# Antibody swaps against an Actinomycetes acetyltransferase

The target is an acetyltransferase from Actinomycetes, or one domain of it: MTQDDTTWRLMREDVLLGTITVEDTDFPWMYGRFTAEPAFAEVKPWFDAVRETMAAEVYDQRFDAAYAPIARTLTLVSPSGPVADFLLHIDGTTAWFR

The starting antibody Fv, numbered sequentially along each chain: VH: EVQLVESGGGLVQPGGSLRLSCAASGFTSKSLTIHWVRQAPGKGLEWVAVVIARINLTNYADSVKGRFTISADTSKNTAYLQMNSLRAEDTAVYYCSRKSSDGPSGFFYWGQGTLVTVSS VL: DIQMTQSPSSLSASVGDRVTITCRASQDIGNELAWYQQKPGKAPKLLIYSATTLQSGVPSRFSGSRSGTDFTLTISSLQPEDFATYYCQQDYDYTFRATFGQGTKVEIK

Structure prediction before any mutation:
Amino acid sequence: MTQDDTTWRLMREDVLLGTITVEDTDFPWMYGRFTAEPAFAEVKPWFDAVRETMAAEVYDQRFDAAYAPIARTLTLVSPSGPVADFLLHIDGTTAWFR
Amino acid sequence: EVQLVESGGGLVQPGGSLRLSCAASGFTSKSLTIHWVRQAPGKGLEWVAVVIARINLTNYADSVKGRFTISADTSKNTAYLQMNSLRAEDTAVYYCSRKSSDGPSGFFYWGQGTLVTVSS
Amino acid sequence: DIQMTQSPSSLSASVGDRVTITCRASQDIGNELAWYQQKPGKAPKLLIYSATTLQSGVPSRFSGSRSGTDFTLTISSLQPEDFATYYCQQDYDYTFRATFGQGTKVEIK
Repeated sequence: MTQDDTTWRLMREDVLLGTITVEDTDFPWMYGRFTAEPAFAEVKPWFDAVRETMAAEVYDQRFDAAYAPIARTLTLVSPSGPVADFLLHIDGTTAWFR
Repeated sequence: EVQLVESGGGLVQPGGSLRLSCAASGFTSKSLTIHWVRQAPGKGLEWVAVVIARINLTNYADSVKGRFTISADTSKNTAYLQMNSLRAEDTAVYYCSRKSSDGPSGFFYWGQGTLVTVSS
Repeated sequence: DIQMTQSPSSLSASVGDRVTITCRASQDIGNELAWYQQKPGKAPKLLIYSATTLQSGVPSRFSGSRSGTDFTLTISSLQPEDFATYYCQQDYDYTFRATFGQGTKVEIK
């Protein structure tokens, strides 16, 4: 099924938090539309905190601290399976990752 | 085939302003990501700014922050560098550049540059 | 900001010589380093990305290597068209900022 080749899943353990439909690339970055599931509300503050550090142009230890819960607890699943490492940003319905 | 063409360079007095344009063509991607890199006469390359239009993200070198503004108009496939409060040390050839969308991670595409001279 | 310290600033060499240029990053950048060649009046040309990967169309006499935060560009047998200025550049993408080394001018002896 070629339609699944563009869909990535954001998971917390076995719980689906949302999907990313990849629409464009700017290697190594992928850009897509994020569709949230209700469970995403519990982790949304982590992504908002990361965005706040970037909007304030704080690219230091505060960024790393804000990203830590995402890196430690969430899994990004590609069409071919889970990825080992990822840097994921979510702002509303927009996602970009590498 | 991606092609980048800079324009808008010229002679300007200190404290003046110029707006540079980077017109892109041949994109297969809807996103427009453009970096500006400058080179003073006889000197090395200095990264200046980036705009990532898809995510509305910009960033700047400390040497230009507060004086330069980068922007994009995706309907025209064009990025702009508004340069205000120009100083003699801003004299340089200004290149726009882009990474490949599906290949090397370095700056693969470069324009030919536009000269900005800041002089009394 | 990540600083790239490039050496030497210039060198003189003869056709056929082995040439080595080094860059040191001020912090760990993994393999996120590119090398460029620039000739007078021209835009830079990408030679190597990801520290060691040769860009398509670049001659195999060019190679890159990494040891920790030290990176090396090697030209195994210098050719007349290789007299140019070479730059390294950190490609540590999550900040979207970039930093170039100060350049190495390779001149004919």

All structures and effects here are model predictions, untested by experiment.

## VL D93->Y/Y94->W/F96->N

VL Y94 packs against target F63 and L87, VL F96 against target W29, and VL D93 has no steady partner. What follows from swapping all three?

The design is a poorer predicted binder than the start. It has no reliable modelled pose, so contacts cannot explain why.

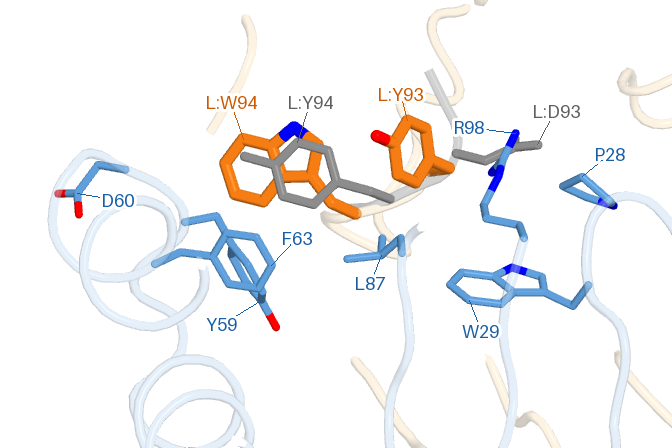
VL Y94->W/D93->Y near target W29, F63 and L87, with old side chains gray, new ones orange and target residues blue. Here and below, any dashes link polar atoms that lie close in one sampled model; the text follows the consensus of the predictions, so the two can differ.

## VH L57->Y and VL Y94->M

VH L57 grazes target M54, while VL Y94 rests on target F63 and L87. How do tyrosine and methionine compare?

The pair is expected to reduce affinity. Again the binder's placement is uncertain, and the start remains the running best.

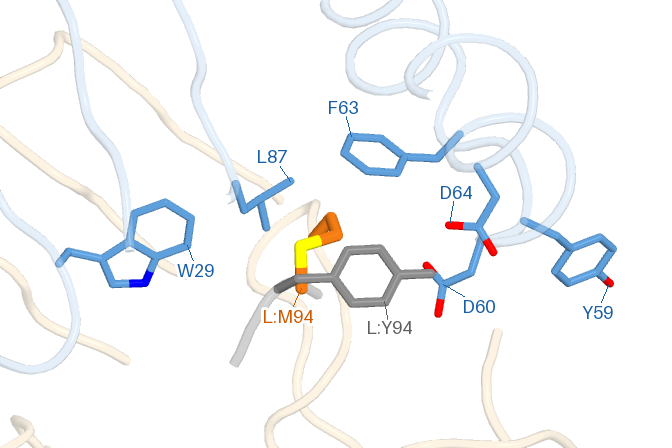
VL Y94->M near target F63 and L87.

## VH S29->A/L57->R/N59->S

VH S29 hydrogen-bonds to target D24, VH L57 brushes target M54, and VH N59 makes no lasting contact. What do these swaps do?

They are predicted to be damaging and are dropped. Without a dependable pose, the cause stays open.

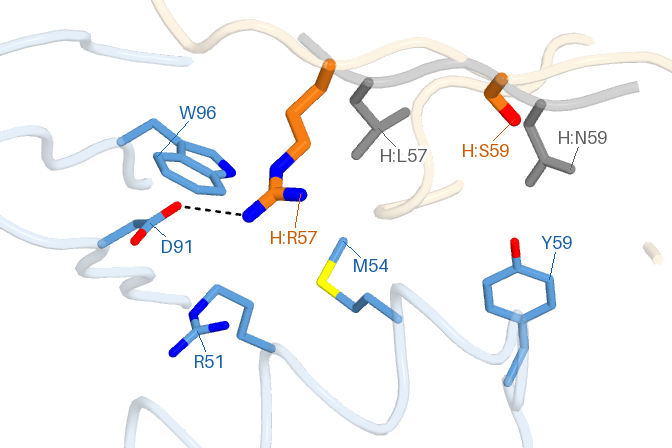
VH L57->R/N59->S near target R51, M54 and W96.

## VH S105->A and VL T95->W

VH S105 lies against target F27, and VL T95 has no regular partner. What happens when both become more hydrophobic?

This design is a better predicted binder and becomes the running best. VH A105 keeps the F27 contact, while VL W95 reaches target M54, Y59 and F63. Covering that nonpolar patch with a broad ring probably helps, though neither swap is tried alone.

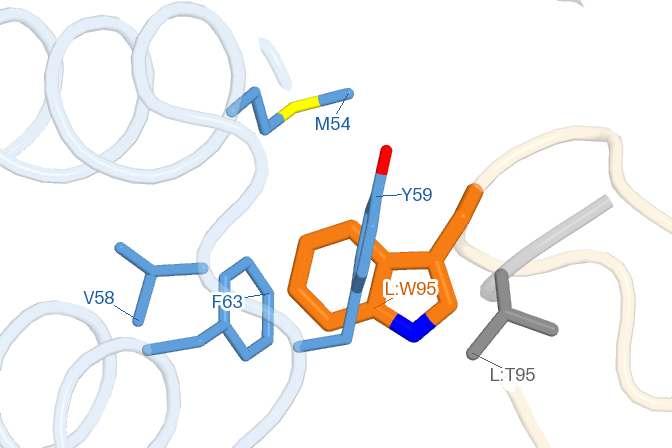
VL T95->W near target M54, Y59 and F63.

## VL D93->T/F96->Y

In the running best, VL D93 hydrogen-bonds to target W29 and forms a salt bridge with target R98. VL F96 packs on target W29 and W96. How do threonine and tyrosine fare?

The swaps are expected to reduce affinity. VL T93 only skims target L87 and R98, and VL Y96 keeps W29 but loses W96. Giving up both a charge pair and aromatic packing may explain it.

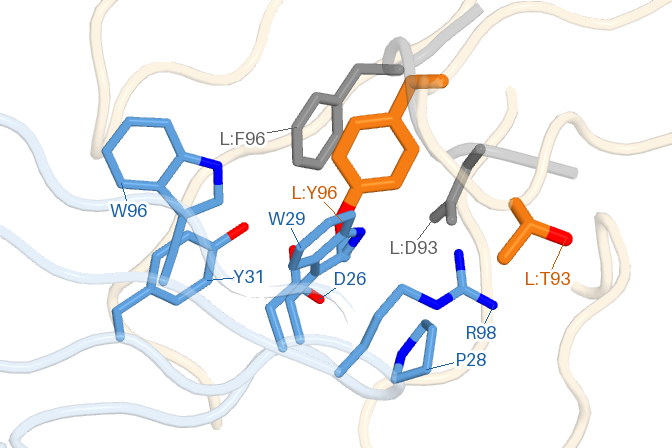
VL F96->Y/D93->T near target W29, W96 and R98.

## VH K99->R/G103->P/P104->G

All three residues lightly touch target F27, and VH K99 also grazes target D26. What comes of a new base and a shifted proline?

The result is a poorer predicted binder. VH R99 packs on D26, and the other two stay marginal. These contacts offer no explanation, but moving a proline may alter the loop's shape.

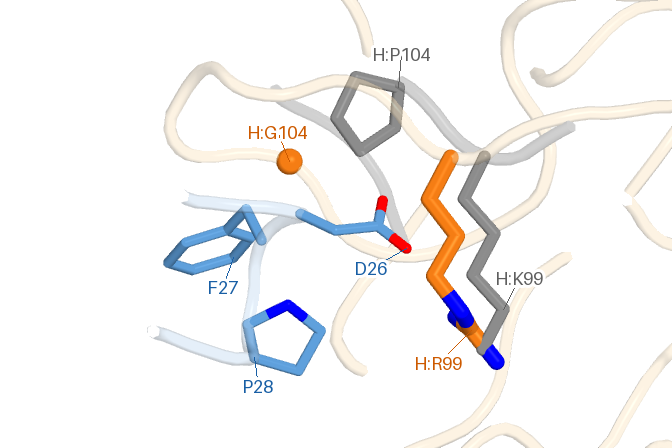
VH K99->R/P104->G near target D26, F27 and P28.

## VH A105->D and VL Y94->F

VH A105 sits on target F27 and VL Y94 on target L87. What is the effect of adding an acid and removing a hydroxyl?

The combination is predicted to be damaging. Yet VH D105 adds target P28 and a salt bridge with target R98, and VL F94 adds target F63, Y67 and H89. Meanwhile VH K99 nears R98, a like charge, and VH I55 leaves target T94. Those changes, or the cost of shielding an acid from water, may outweigh the gains.

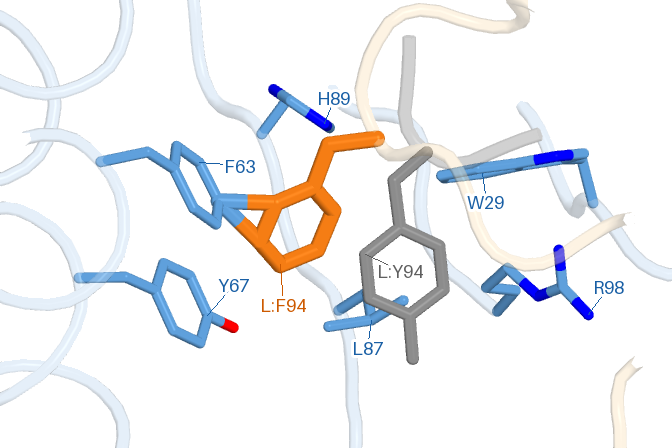
VL Y94->F near target F63, Y67, L87 and H89.

## VH S29->G/N56->S/K99->R

VH S29 hydrogen-bonds to target D24 and the T25 backbone, VH N56 has no steady contact, and VH K99 brushes target D26 and F27. Which way does this set go?

It is expected to enhance affinity and becomes the running best. VH G29 and S56 have no steady partners, but VH R99 packs on D26 and bonds to the F27 backbone, despite lying near target R98. VH R54 gains a salt bridge with D24, and VL D91 a backbone hydrogen bond to R98. Since VH K99->R also appeared in a poorer design, the benefit probably depends on the combination.

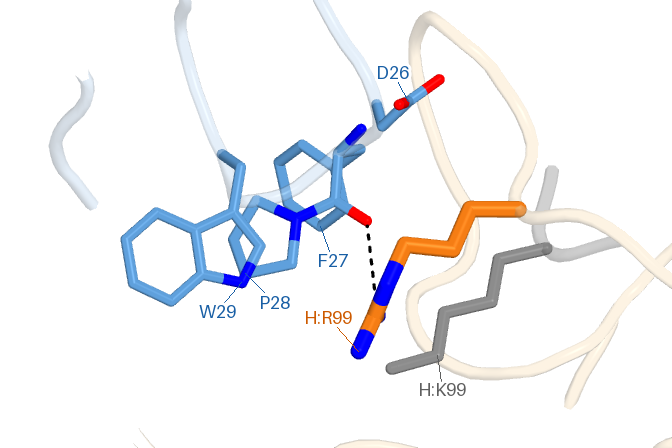
VH K99->R near target D26 and F27.

## VH T33->S/G103->P and VL Y94->K

VH T33 packs on and hydrogen-bonds to target D26, VH G103 grazes target F27, and VL Y94 now contacts target F63, L87 and H89. How does this trio compare?

It is predicted to be advantageous and is carried forward as the running best. VH S33 keeps the hydrogen bond and VH P103 settles against F27, though VH S101 loses its backbone bond there. VL K94 lies along target Y59, F63 and L87, presumably using its hydrocarbon stem. Proline's ring may suit F27, here with VH P104 retained, but no swap is isolated.

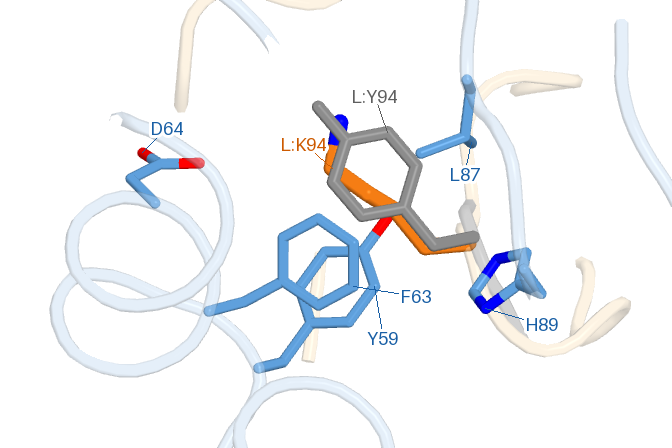
VL Y94->K near target Y59, F63 and L87.

## VH S31->N/P104->G

VH S31 makes a backbone hydrogen bond to target D24, and VH P104 just reaches target F27. What do asparagine and glycine bring?

The design is a much poorer predicted binder. VH N31 packs on D24 and bonds to target D26, but VH K30 trades its D24 salt bridge for a backbone bond. VH G104 stays peripheral, and losing proline's rigidity may loosen the loop.

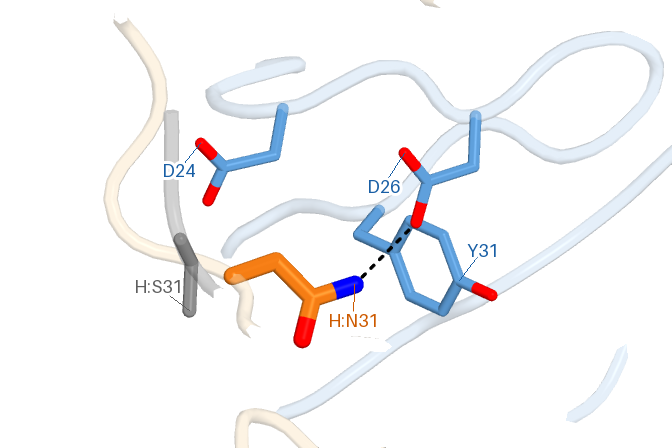
VH S31->N near target D24 and D26.

## VH S100->V/S101->G and VL D91->E

These residues make backbone hydrogen bonds: VH S100 to target F27, VH S101 to target T25, and VL D91 to target R98. Do their side chains matter?

The swaps are expected to reduce affinity sharply. VH V100 and VL E91 keep their bonds, but VH G101 switches to F27, and VH K30 and R54 lose their salt bridges with target D24. A shifted loop may be disturbing that acidic site.

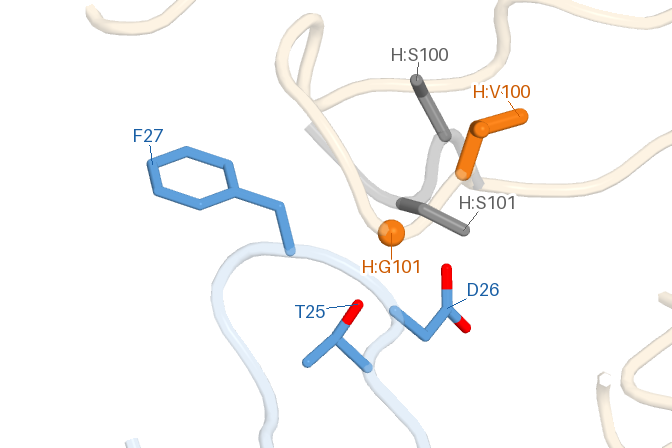
VH S101->G/S100->V near target T25, D26 and F27.

## VH S33->D and VL F96->L

VH S33 hydrogen-bonds to target D26, and VL F96 now packs among target W29, Y31 and W96. How are aspartate and leucine received?

Together they are predicted to be damaging. VH D33 faces the like charges of target D24 and D26, and VL L96 retains only W29. Repulsion and reduced packing plausibly outweigh a new salt bridge between VL K94 and target D64.

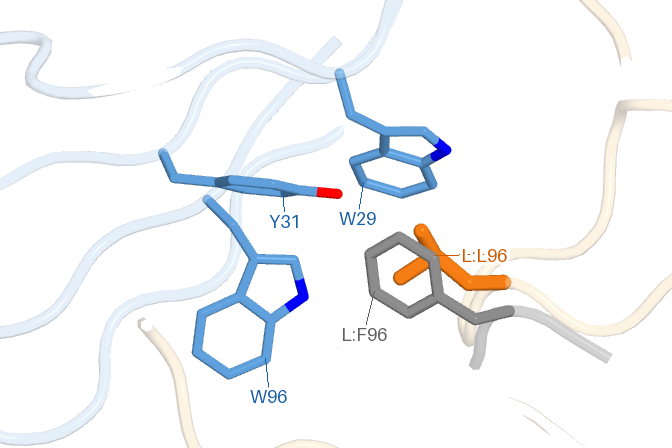
VL F96->L near target W29, Y31 and W96.

## VH S31->N/S33->D and VL F96->V

VH S31 and S33 bond to target D24 and D26 respectively, while VL F96 meets target W29, Y31 and W96. What if all three change?

Predicted binding is far poorer, and no trustworthy pose emerges. An acid near acids and a smaller hydrophobe may again be responsible, though no contacts confirm it.

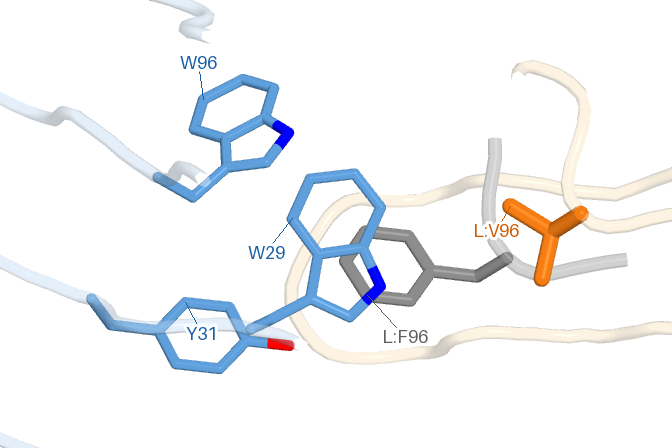
VL F96->V near target W29, Y31 and W96.

## VH I55->T/S100->R/S101->G

VH I55 packs on target Y31, T94 and W96, while VH S100 and S101 bond to target F27 and T25. Where do these swaps lead?

They are predicted to be severely damaging. VH T55 loses T94, VH R100 has no stable contact, and VH G101 again moves to F27. VH K30, S31 and R54 all lose contacts with target D24, suggesting another disruption of this strand's polar network.

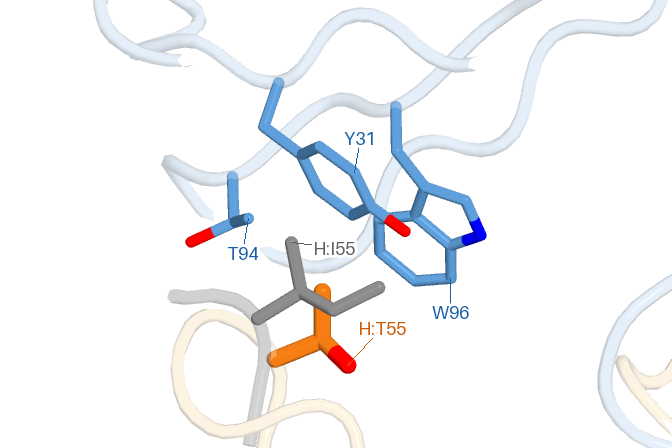
VH I55->T near target Y31, T94 and W96.

## VH S31->N/I52->V

VH S31 bonds to target D24 through the backbone, and VH I52 rests on target Y31. What does asparagine do when paired with valine?

The pair is predicted to be tolerated, leaving the running best in place. VH V52 still reaches Y31, and VH N31 repeats its earlier contacts with target D24 and D26, again with the VH K30 salt bridge lost. This points to VH P104->G in the earlier large drop, unless valine compensates here.

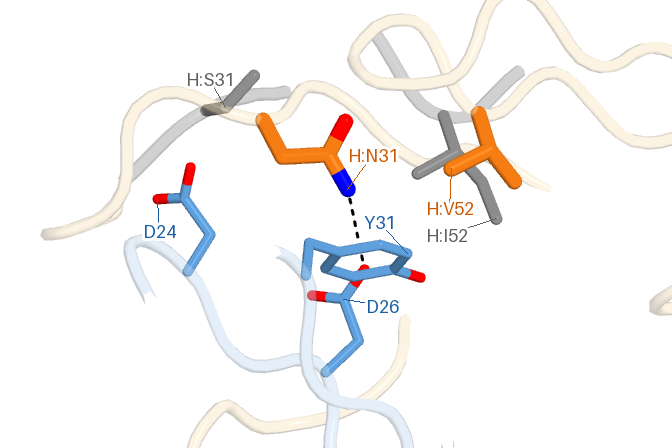
VH S31->N/I52->V near target D24, D26 and Y31.

## VH P103->W and VL W95->L

VH P103 lies on target F27, and VL W95 spans target V50, M54, Y59, F63 and H89. Does it matter where the tryptophan sits?

Moving it is expected to reduce affinity. VH W103 finds no new partner, and VL L95 keeps only M54. Leucine seems too small for this patch.

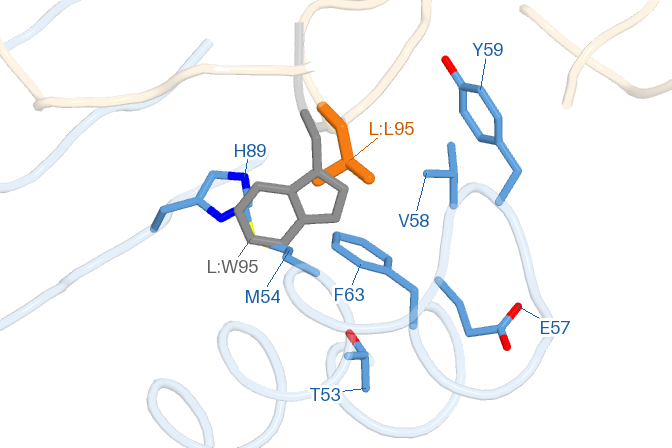
VL W95->L near target M54, Y59, F63 and H89.

## VH I55->L/S101->K/P103->T

VH I55 touches target Y31, T94 and W96, VH S101 bonds to target T25, and VH P103 packs on target F27. What changes with these replacements?

Expected affinity stays about level, so they are not kept. VH L55 loses T94, but VH K101 and T103 preserve the old contacts. A new salt bridge from VL K94 to target D64 may offset the one lost between VH K30 and target D24.

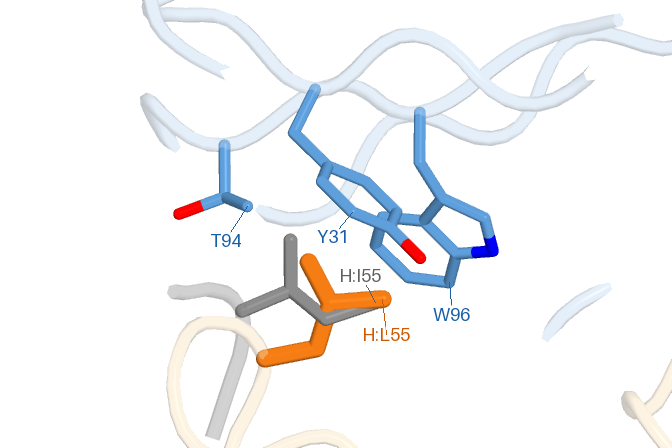
VH I55->L near target Y31, T94 and W96.

## The overall best design

The best design carries VH S29->G/T33->S/N56->S/K99->R/G103->P/S105->A and VL Y94->K/T95->W. It is a far better predicted binder than the start, with a confidently modelled interface.

Its sequence: VH: EVQLVESGGGLVQPGGSLRLSCAASGFTGKSLSIHWVRQAPGKGLEWVAVVIARISLTNYADSVKGRFTISADTSKNTAYLQMNSLRAEDTAVYYCSRRSSDPPAGFFYWGQGTLVTVSS VL: DIQMTQSPSSLSASVGDRVTITCRASQDIGNELAWYQQKPGKAPKLLIYSATTLQSGVPSRFSGSRSGTDFTLTISSLQPEDFATYYCQQDYDKWFRATFGQGTKVEIK

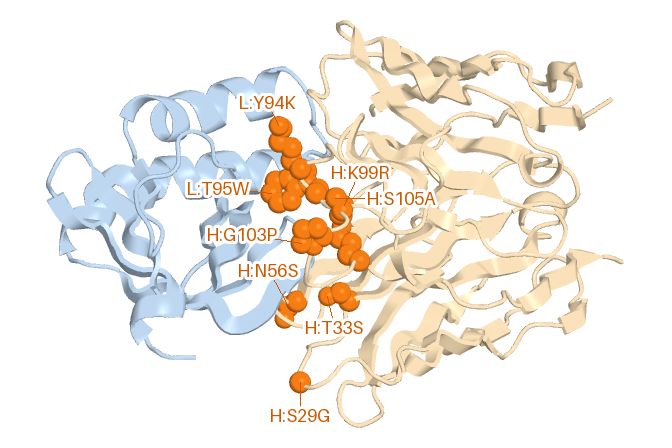
The whole final complex, with the target pale blue, the binder pale orange and changed side chains as orange spheres.

## What this target wants

The predictions favor basic or neutral polar partners for the target's acidic E23, D24 and D26: VH K30, R54, R98 and R99, with a small hydroxyl at VH 33. VH 100 and 101 supply backbone bonds to target F27 and T25, while compact VH P103 and A105 pack on F27.

For the nonpolar surfaces, they favor tryptophan at VL 95 against target M54, Y59 and F63, with the long stem of VL K94 alongside. Phenylalanine at VL 96 covers target W29, Y31 and W96, supported by aliphatic side chains at VH 52 and 55. VL E32 complements target R98, and VH K65 target E57.

They disfavor an acid at VH 33, smaller side chains at VL 95 or 96, and glycine at VH 101 or 104. Each of these preferences is inferred from swaps made in combination.